# Designing a nanobody against a DUF469 protein

The surface this nanobody covers, on a DUF469 domain-containing protein from Pseudomonadota, combines a glycine-rich strand and loop with helical residues, some acidic and some hydrophobic. The structures and binding outcomes described here all come from computer prediction, not from measurement.

Target sequence: MTTQRSRRLRKKLRVDEFQEMGFDFSVELKQPLDESQADALVDAFLDEVVIPRGLEFGGWINGGFICKAGRGSATDADREAVADWFKARAEVSDANVSPLVDAWH

Starting nanobody: QLQLQESGPGLVKPSETLSLTCTVSGGSGMSSKYVYGWIRQPPGKGLEWIGHIDLSGRTYYNPSLENRVTISVDTSKNQFSLKLSSVTAADTAVYYCARAYQYRSFHPRGPKGYRGQGTLVTVSS

The two are predicted to dock like this:
């Protein structure tokens, strides 16, 4: 006998149709940055990508995790935007993003 | 210039409390811009986020560990600490302290940030 969770419980647990997806990213720098340079790079990332796209970010300039602010999932378009932004930076030699993965489980 | 250095006993007996300190040196020391946290890697496994703390003292813990974890900060010493109670062999891991920028309330995977070299803690009789 298969027991199915209620819609309310599935939503609370972020499973099934309520699964929320995010992704990891990593960044390779051409040269080490001092704190001021690193802060400026992170601030630019936040202002130009994270905030405008309604995302949440945890990490530093060498990488981190991205998910959607509030409920919902990050998307493949968000993955591309993050990778492309870092690759366009003069400070960055390479950037990679993971496939979408479960942000909760 | 920035350095994060883990310190504490490398061997802990089962049921006791694992206690580690991270010292932040170089740069401007600790700053309210960042959160400070702990990550571990059990042998042959991936990284597991333990938790983090901001300079106001607000903590965020991995739900799987939250009933056993205490993270604290002492800004006057540029240090933050981990206490993990009631340890078992499953808590054997390399423990890393880390500094990360966290925008808004980011919980699910924790920060990956700039981290220290790591210290092996073995739980054994």

Residues are numbered sequentially along each chain, not by an antibody scheme. Of the nanobody's binding loops, CDR3 makes most of the starting contacts. Its Y101 and Y103 form backbone hydrogen bonds with target G59 and F57, while K33 in CDR1 pairs with target D39 and D43. Each candidate is compared with the parent sequence, the best design up to that point.

1. What does D54S do in CDR2? Predicted binding is unchanged, so the parent sequence stays. Neither aspartate nor serine keeps in contact with the target, which probably explains why the charge is dispensable.

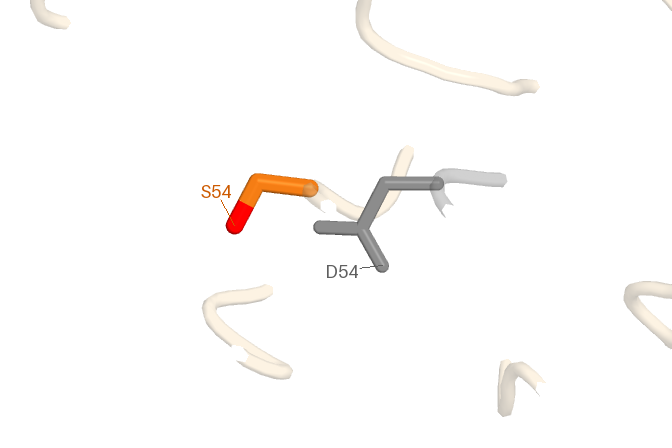
D54S has no target residue near enough to draw; close-ups show old side chains in gray, new ones in orange and target residues in blue. Each close-up shows one of several predicted models, with close polar atoms joined by dashes; a bond that most other predictions lack is treated as absent in the text.

2. What if D54S is joined by A100G and Q102F in CDR3? The combination is predicted to be harmful and is dropped. In the parent sequence, A100 rests against target G59, and Q102 grazes target F57 and G58. The candidate cannot be placed reliably on the target, so no single substitution can be blamed.

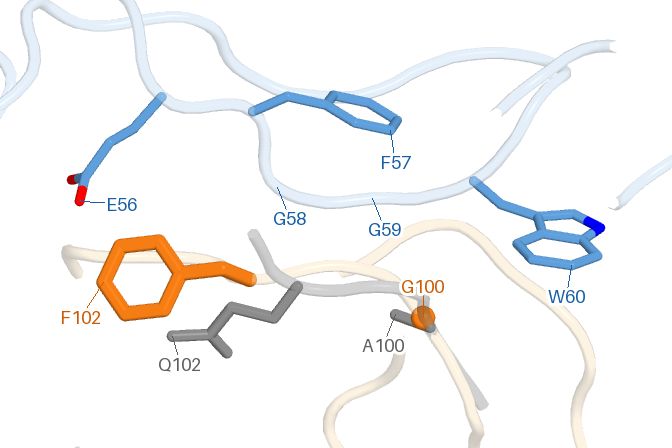
Q102F and A100G are shown with target E56 through W60.

3. How does CDR3 respond to Y103G, P111F and K112S? Predicted affinity holds about level, and the parent sequence stays. Position 103 loses its hydrophobic contacts with target L46, V50 and I51 and its backbone bond to target F57. The salt bridge from K112 to target D24 also goes, and F111 finds no lasting partner. The nanobody shifts, however, so that its R104 pairs with target E56 and its Y114 meets target W60, which may compensate.

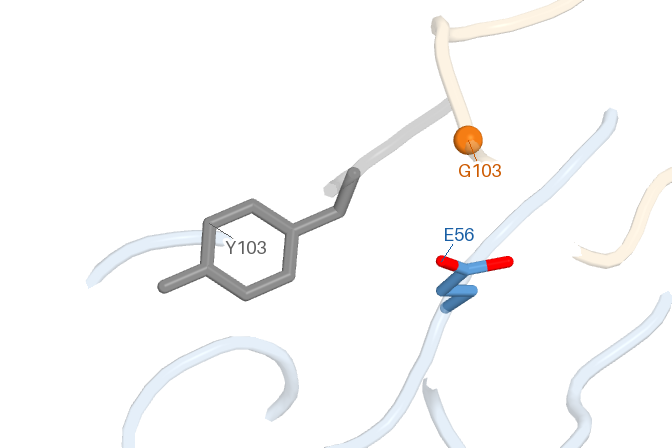
Y103G is shown near target E56, with the old binder overlaid on the new pose.

4. What about Y101M, Y103F and G113F, all in CDR3? Predicted binding is reduced, and the set is discarded. Y101 had nestled against target V42, L46, F57 and W60, Y103 had covered the neighboring helical patch, and G113 had skimmed the target loop around W60. With no dependable model of the new complex, the cause stays open.

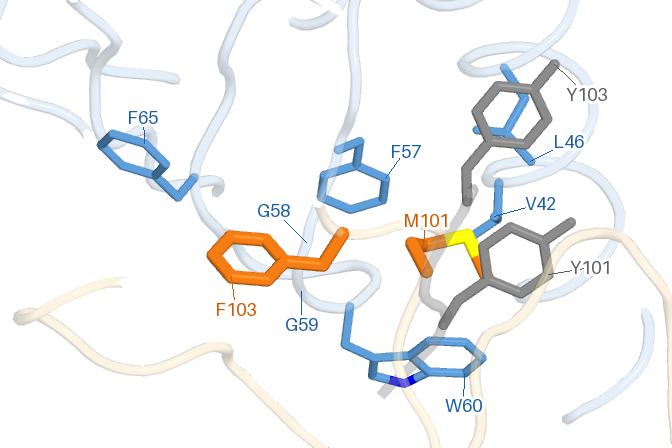
Y101M and Y103F are shown with target residues including V42, L46, F57 and W60.

5. Do Y101F, S105N and F106L change anything? They are predicted to be harmless, but bring no gain and are not kept. F101 preserves the tyrosine's contacts, suggesting that the hydroxyl matters little in this hydrophobic spot. N105 only brushes target E56, as serine did, and L106 now leans on target G58.

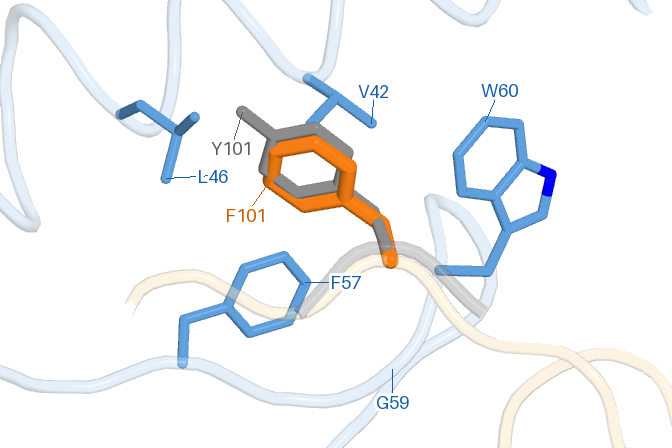
Y101F is shown with target V42, L46, F57, G59 and W60.

6. What happens with S28H in CDR1 plus Y101L and R109I in CDR3? Predicted affinity falls, so the parent sequence stands. S28 had hardly reached target E35, whereas Y101 occupied the hydrophobic patch and R109 lay on target F65 and hydrogen-bonded to the backbone of target D102. The new binding arrangement is uncertain, and the effects cannot be separated.

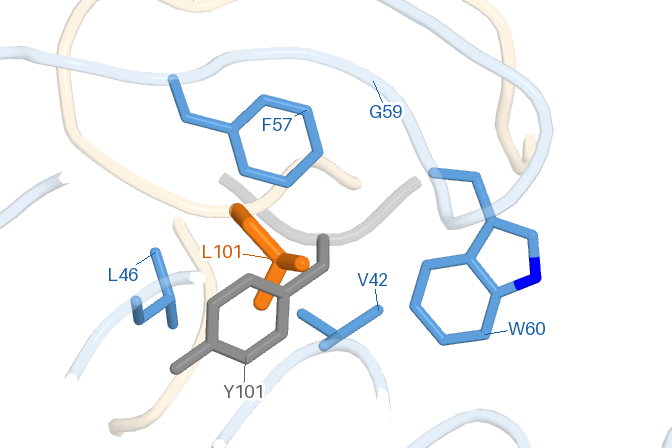
Y101L is shown with target V42, L46, F57, G59 and W60.

7. How does Y103V fare alone? Predicted binding is unchanged, and tyrosine stays. The shorter valine only skims target L46, V50 and L55, and the backbone bond to target F57 disappears, as does A100's packing against target G59. Despite its snug fit, the ring at 103 seems replaceable.

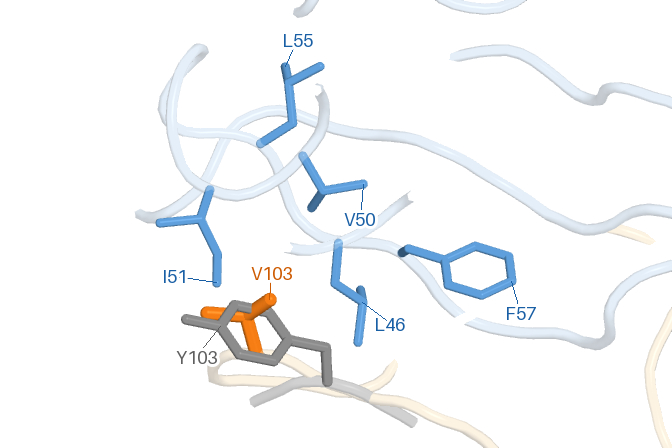
Y103V is shown with target L46, V50, I51, L55 and F57.

8. What does P111L do in CDR3? It is predicted to be helpful and enters the parent sequence. Proline had lightly touched target G58 and G59, while leucine has no consistent partner, and A100 eases away from target G59. These contacts do not explain the gain, though removing proline's backbone constraint may let the loop settle differently.

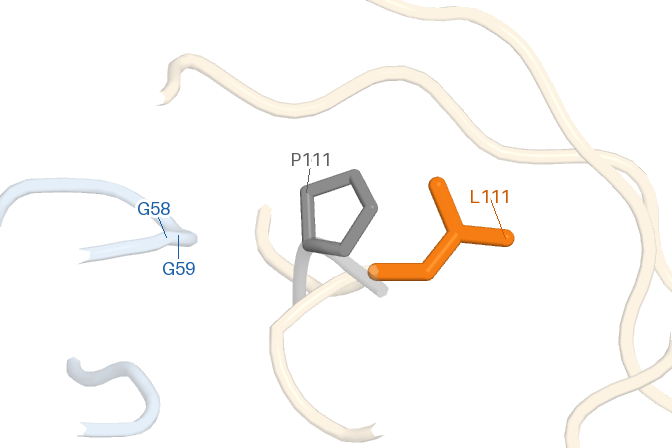
P111L is shown with target G58 and G59.

9. And A100G by itself? Predicted affinity falls sharply, so alanine stays. Both residues just graze target G59, so the contacts offer no explanation. Glycine may make the backbone too flexible right beside Y101.

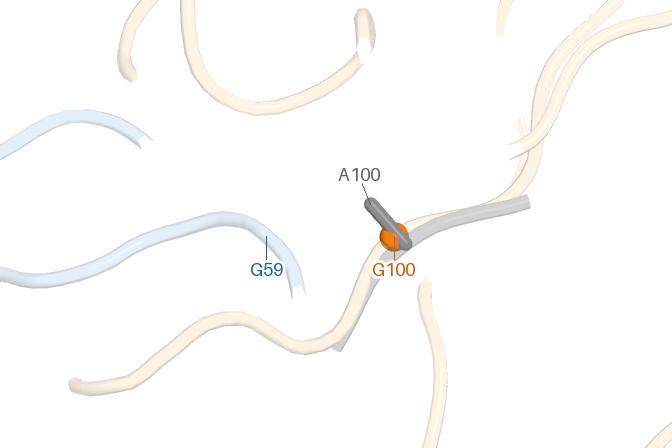
A100G is shown with target G59.

10. What does Q102F do on its own? Predicted binding is improved, and the substitution is carried forward. Glutamine had made only glancing contact with target F57 and G58, whereas phenylalanine lies against G58. Glycine leaves the strand's backbone exposed, which plausibly suits a flat ring. Elsewhere, G113 gains a backbone hydrogen bond to target N62, while Y101 and K112 lose their packing against target V42 and G64, respectively.

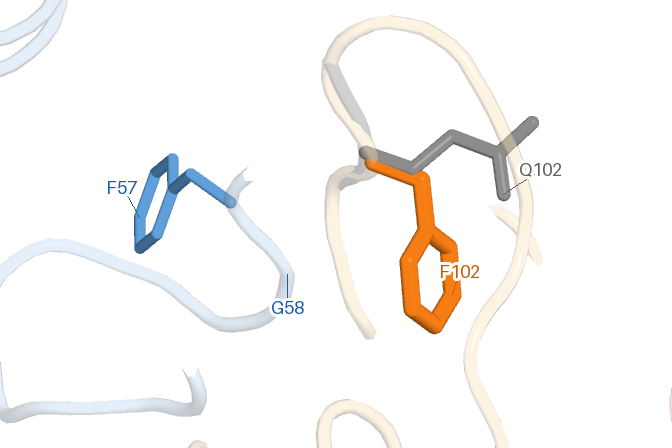
Q102F is shown with target F57 and G58.

11. What comes of G29S in CDR1, R58T in CDR2 and K112Y in CDR3? Predicted affinity rises, and all three join the parent sequence. Nanobody positions 29 and 58 have no stable target contact before or after. Position 112 gives up its salt bridge to target D24, while nearby Y114 comes to rest on target N62. That salt bridge appears dispensable, but no one substitution can take the credit.

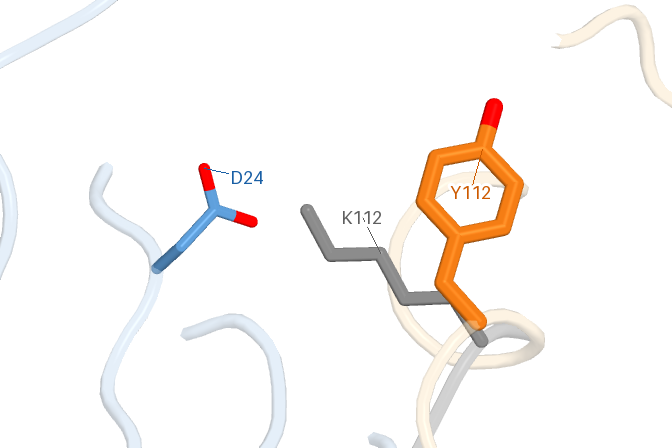
K112Y is shown with target D24.

12. How does Y101M fare alone? It is predicted to be harmful and is rejected. Methionine keeps the contacts with target L46, F57 and W60 and the backbone bond to target G59. Since the partners are the same, the difference may lie in how well a rigid ring fits them compared with a flexible chain.

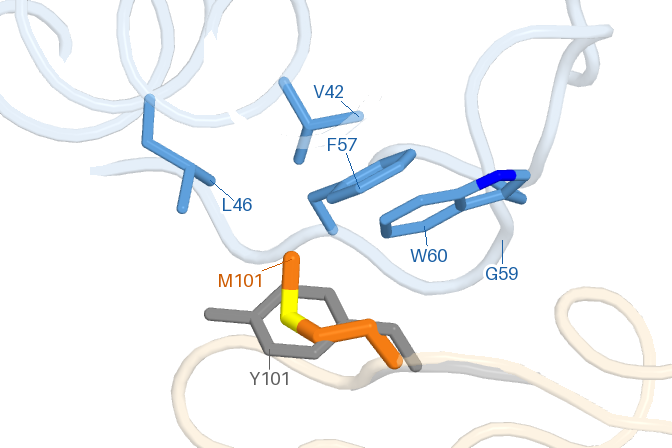
Y101M is shown with target V42, L46, F57, G59 and W60.

13. What follows from F102S? Predicted binding is greatly reduced, and phenylalanine stays. Serine no longer covers target G58 and scarcely reaches target F57. R104 also loses its packing against target E56, although Y101 regains target V42. With glutamine and serine both faring worse, this site seems to prefer a broad nonpolar face.

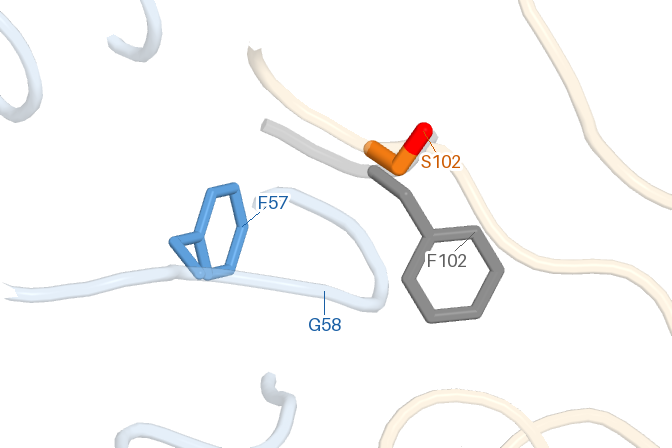
F102S is shown with target F57 and G58.

14. What about Y101I, R104N and H107Y in CDR3? Predicted affinity falls steeply, and none is kept. I101 retains target W60 and the backbone bond but loses target L46 and F57. N104 keeps target E56 but loses target A69. Y107 spreads over more of the target, adding E56, C67 and W104, and its hydrogen bond moves from target A103 to E56. The loss at 101 is a plausible cause, though it is not isolated here.

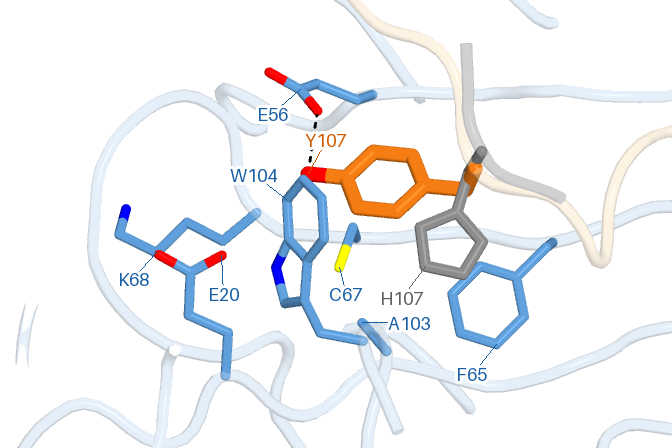
H107Y is shown with target residues including E56, F65, C67, A103 and W104.

15. Does R104K make a difference? It is predicted to be harmless, with no gain to carry forward. Lysine loses target A69 but still lies against the acidic target E56, where either long, positive side chain may serve.

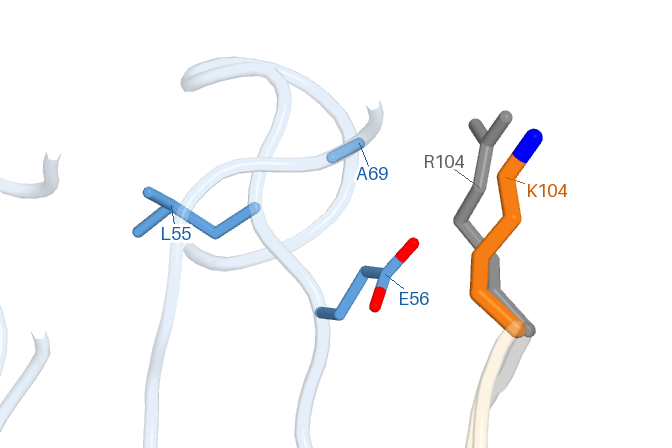
R104K is shown with target L55, E56 and A69.

16. What does Y114F do at the end of CDR3? Predicted binding is unchanged, and tyrosine remains. Without the hydroxyl, the contact with target N62 becomes marginal, suggesting that this packing contributes little.

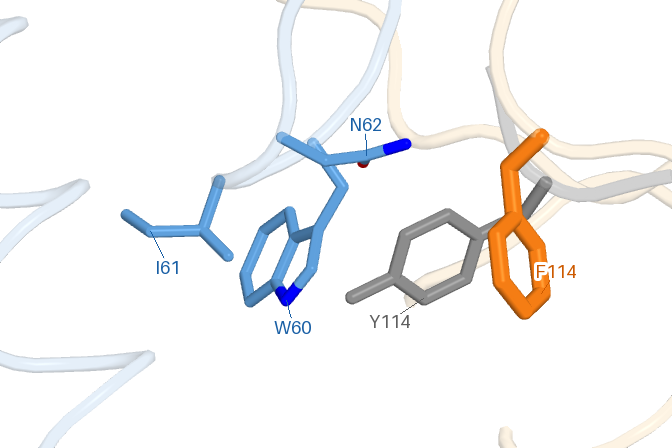
Y114F is shown with target W60, I61 and N62.

17. How does Y101L fare alone? Predicted binding is reduced, so the parent sequence stands. Leucine keeps target F57, W60 and the backbone bond to target G59, but misses target L46. K33 also slips off target W60. As with methionine, being hydrophobic does not seem to be enough.

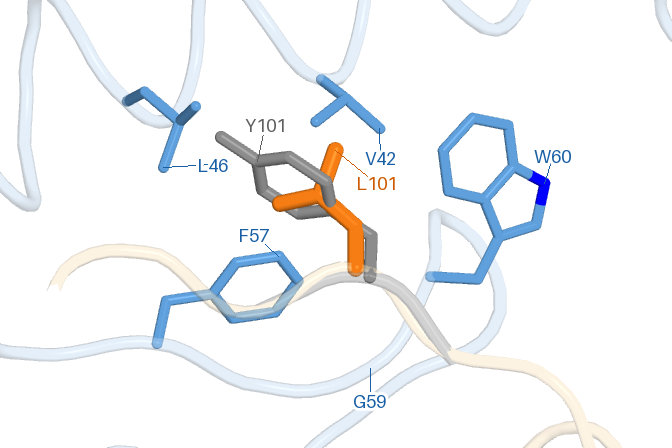
Y101L is shown beside target V42, L46, F57, G59 and W60.

The best design overall is candidate 11, which carries G29S, R58T, Q102F, P111L and K112Y. Its predicted binding is greatly improved over the start, and its interface is modelled with confidence.

Final nanobody: QLQLQESGPGLVKPSETLSLTCTVSGGSSMSSKYVYGWIRQPPGKGLEWIGHIDLSGTTYYNPSLENRVTISVDTSKNQFSLKLSSVTAADTAVYYCARAYFYRSFHPRGLYGYRGQGTLVTVSS

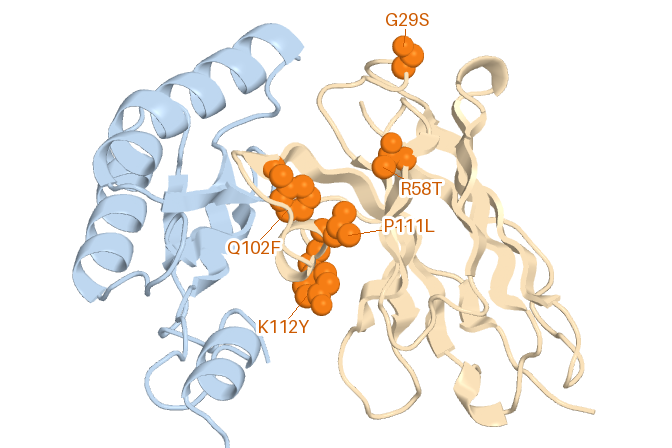
The whole final complex is shown with the target in pale blue, the binder in pale orange and side chains that differ from the start as orange spheres.

So what does this target want from a binder? The predictions favor a CDR3 that hydrogen-bonds along the backbone of target F57 to G59, with nanobody positions 100 to 102 carrying the interface. They prefer alanine over glycine at 100, an aromatic ring at 101 against target L46, F57 and W60, and phenylalanine at 102 over target G58. Leucine is favored over proline at 111, perhaps through loop shape.

Around this core in the final model, K33 pairs with target D39, R109 pairs with target D24, and H107 lies on target F65 and A103, though none was tested alone. There is room for variation elsewhere in the nanobody: 103 accepts valine, 104 lysine and 114 phenylalanine, and 112 need not be charged. The choices to avoid, by these predictions, are glycine at 100, a nonaromatic side chain at 101 and a small polar one at 102.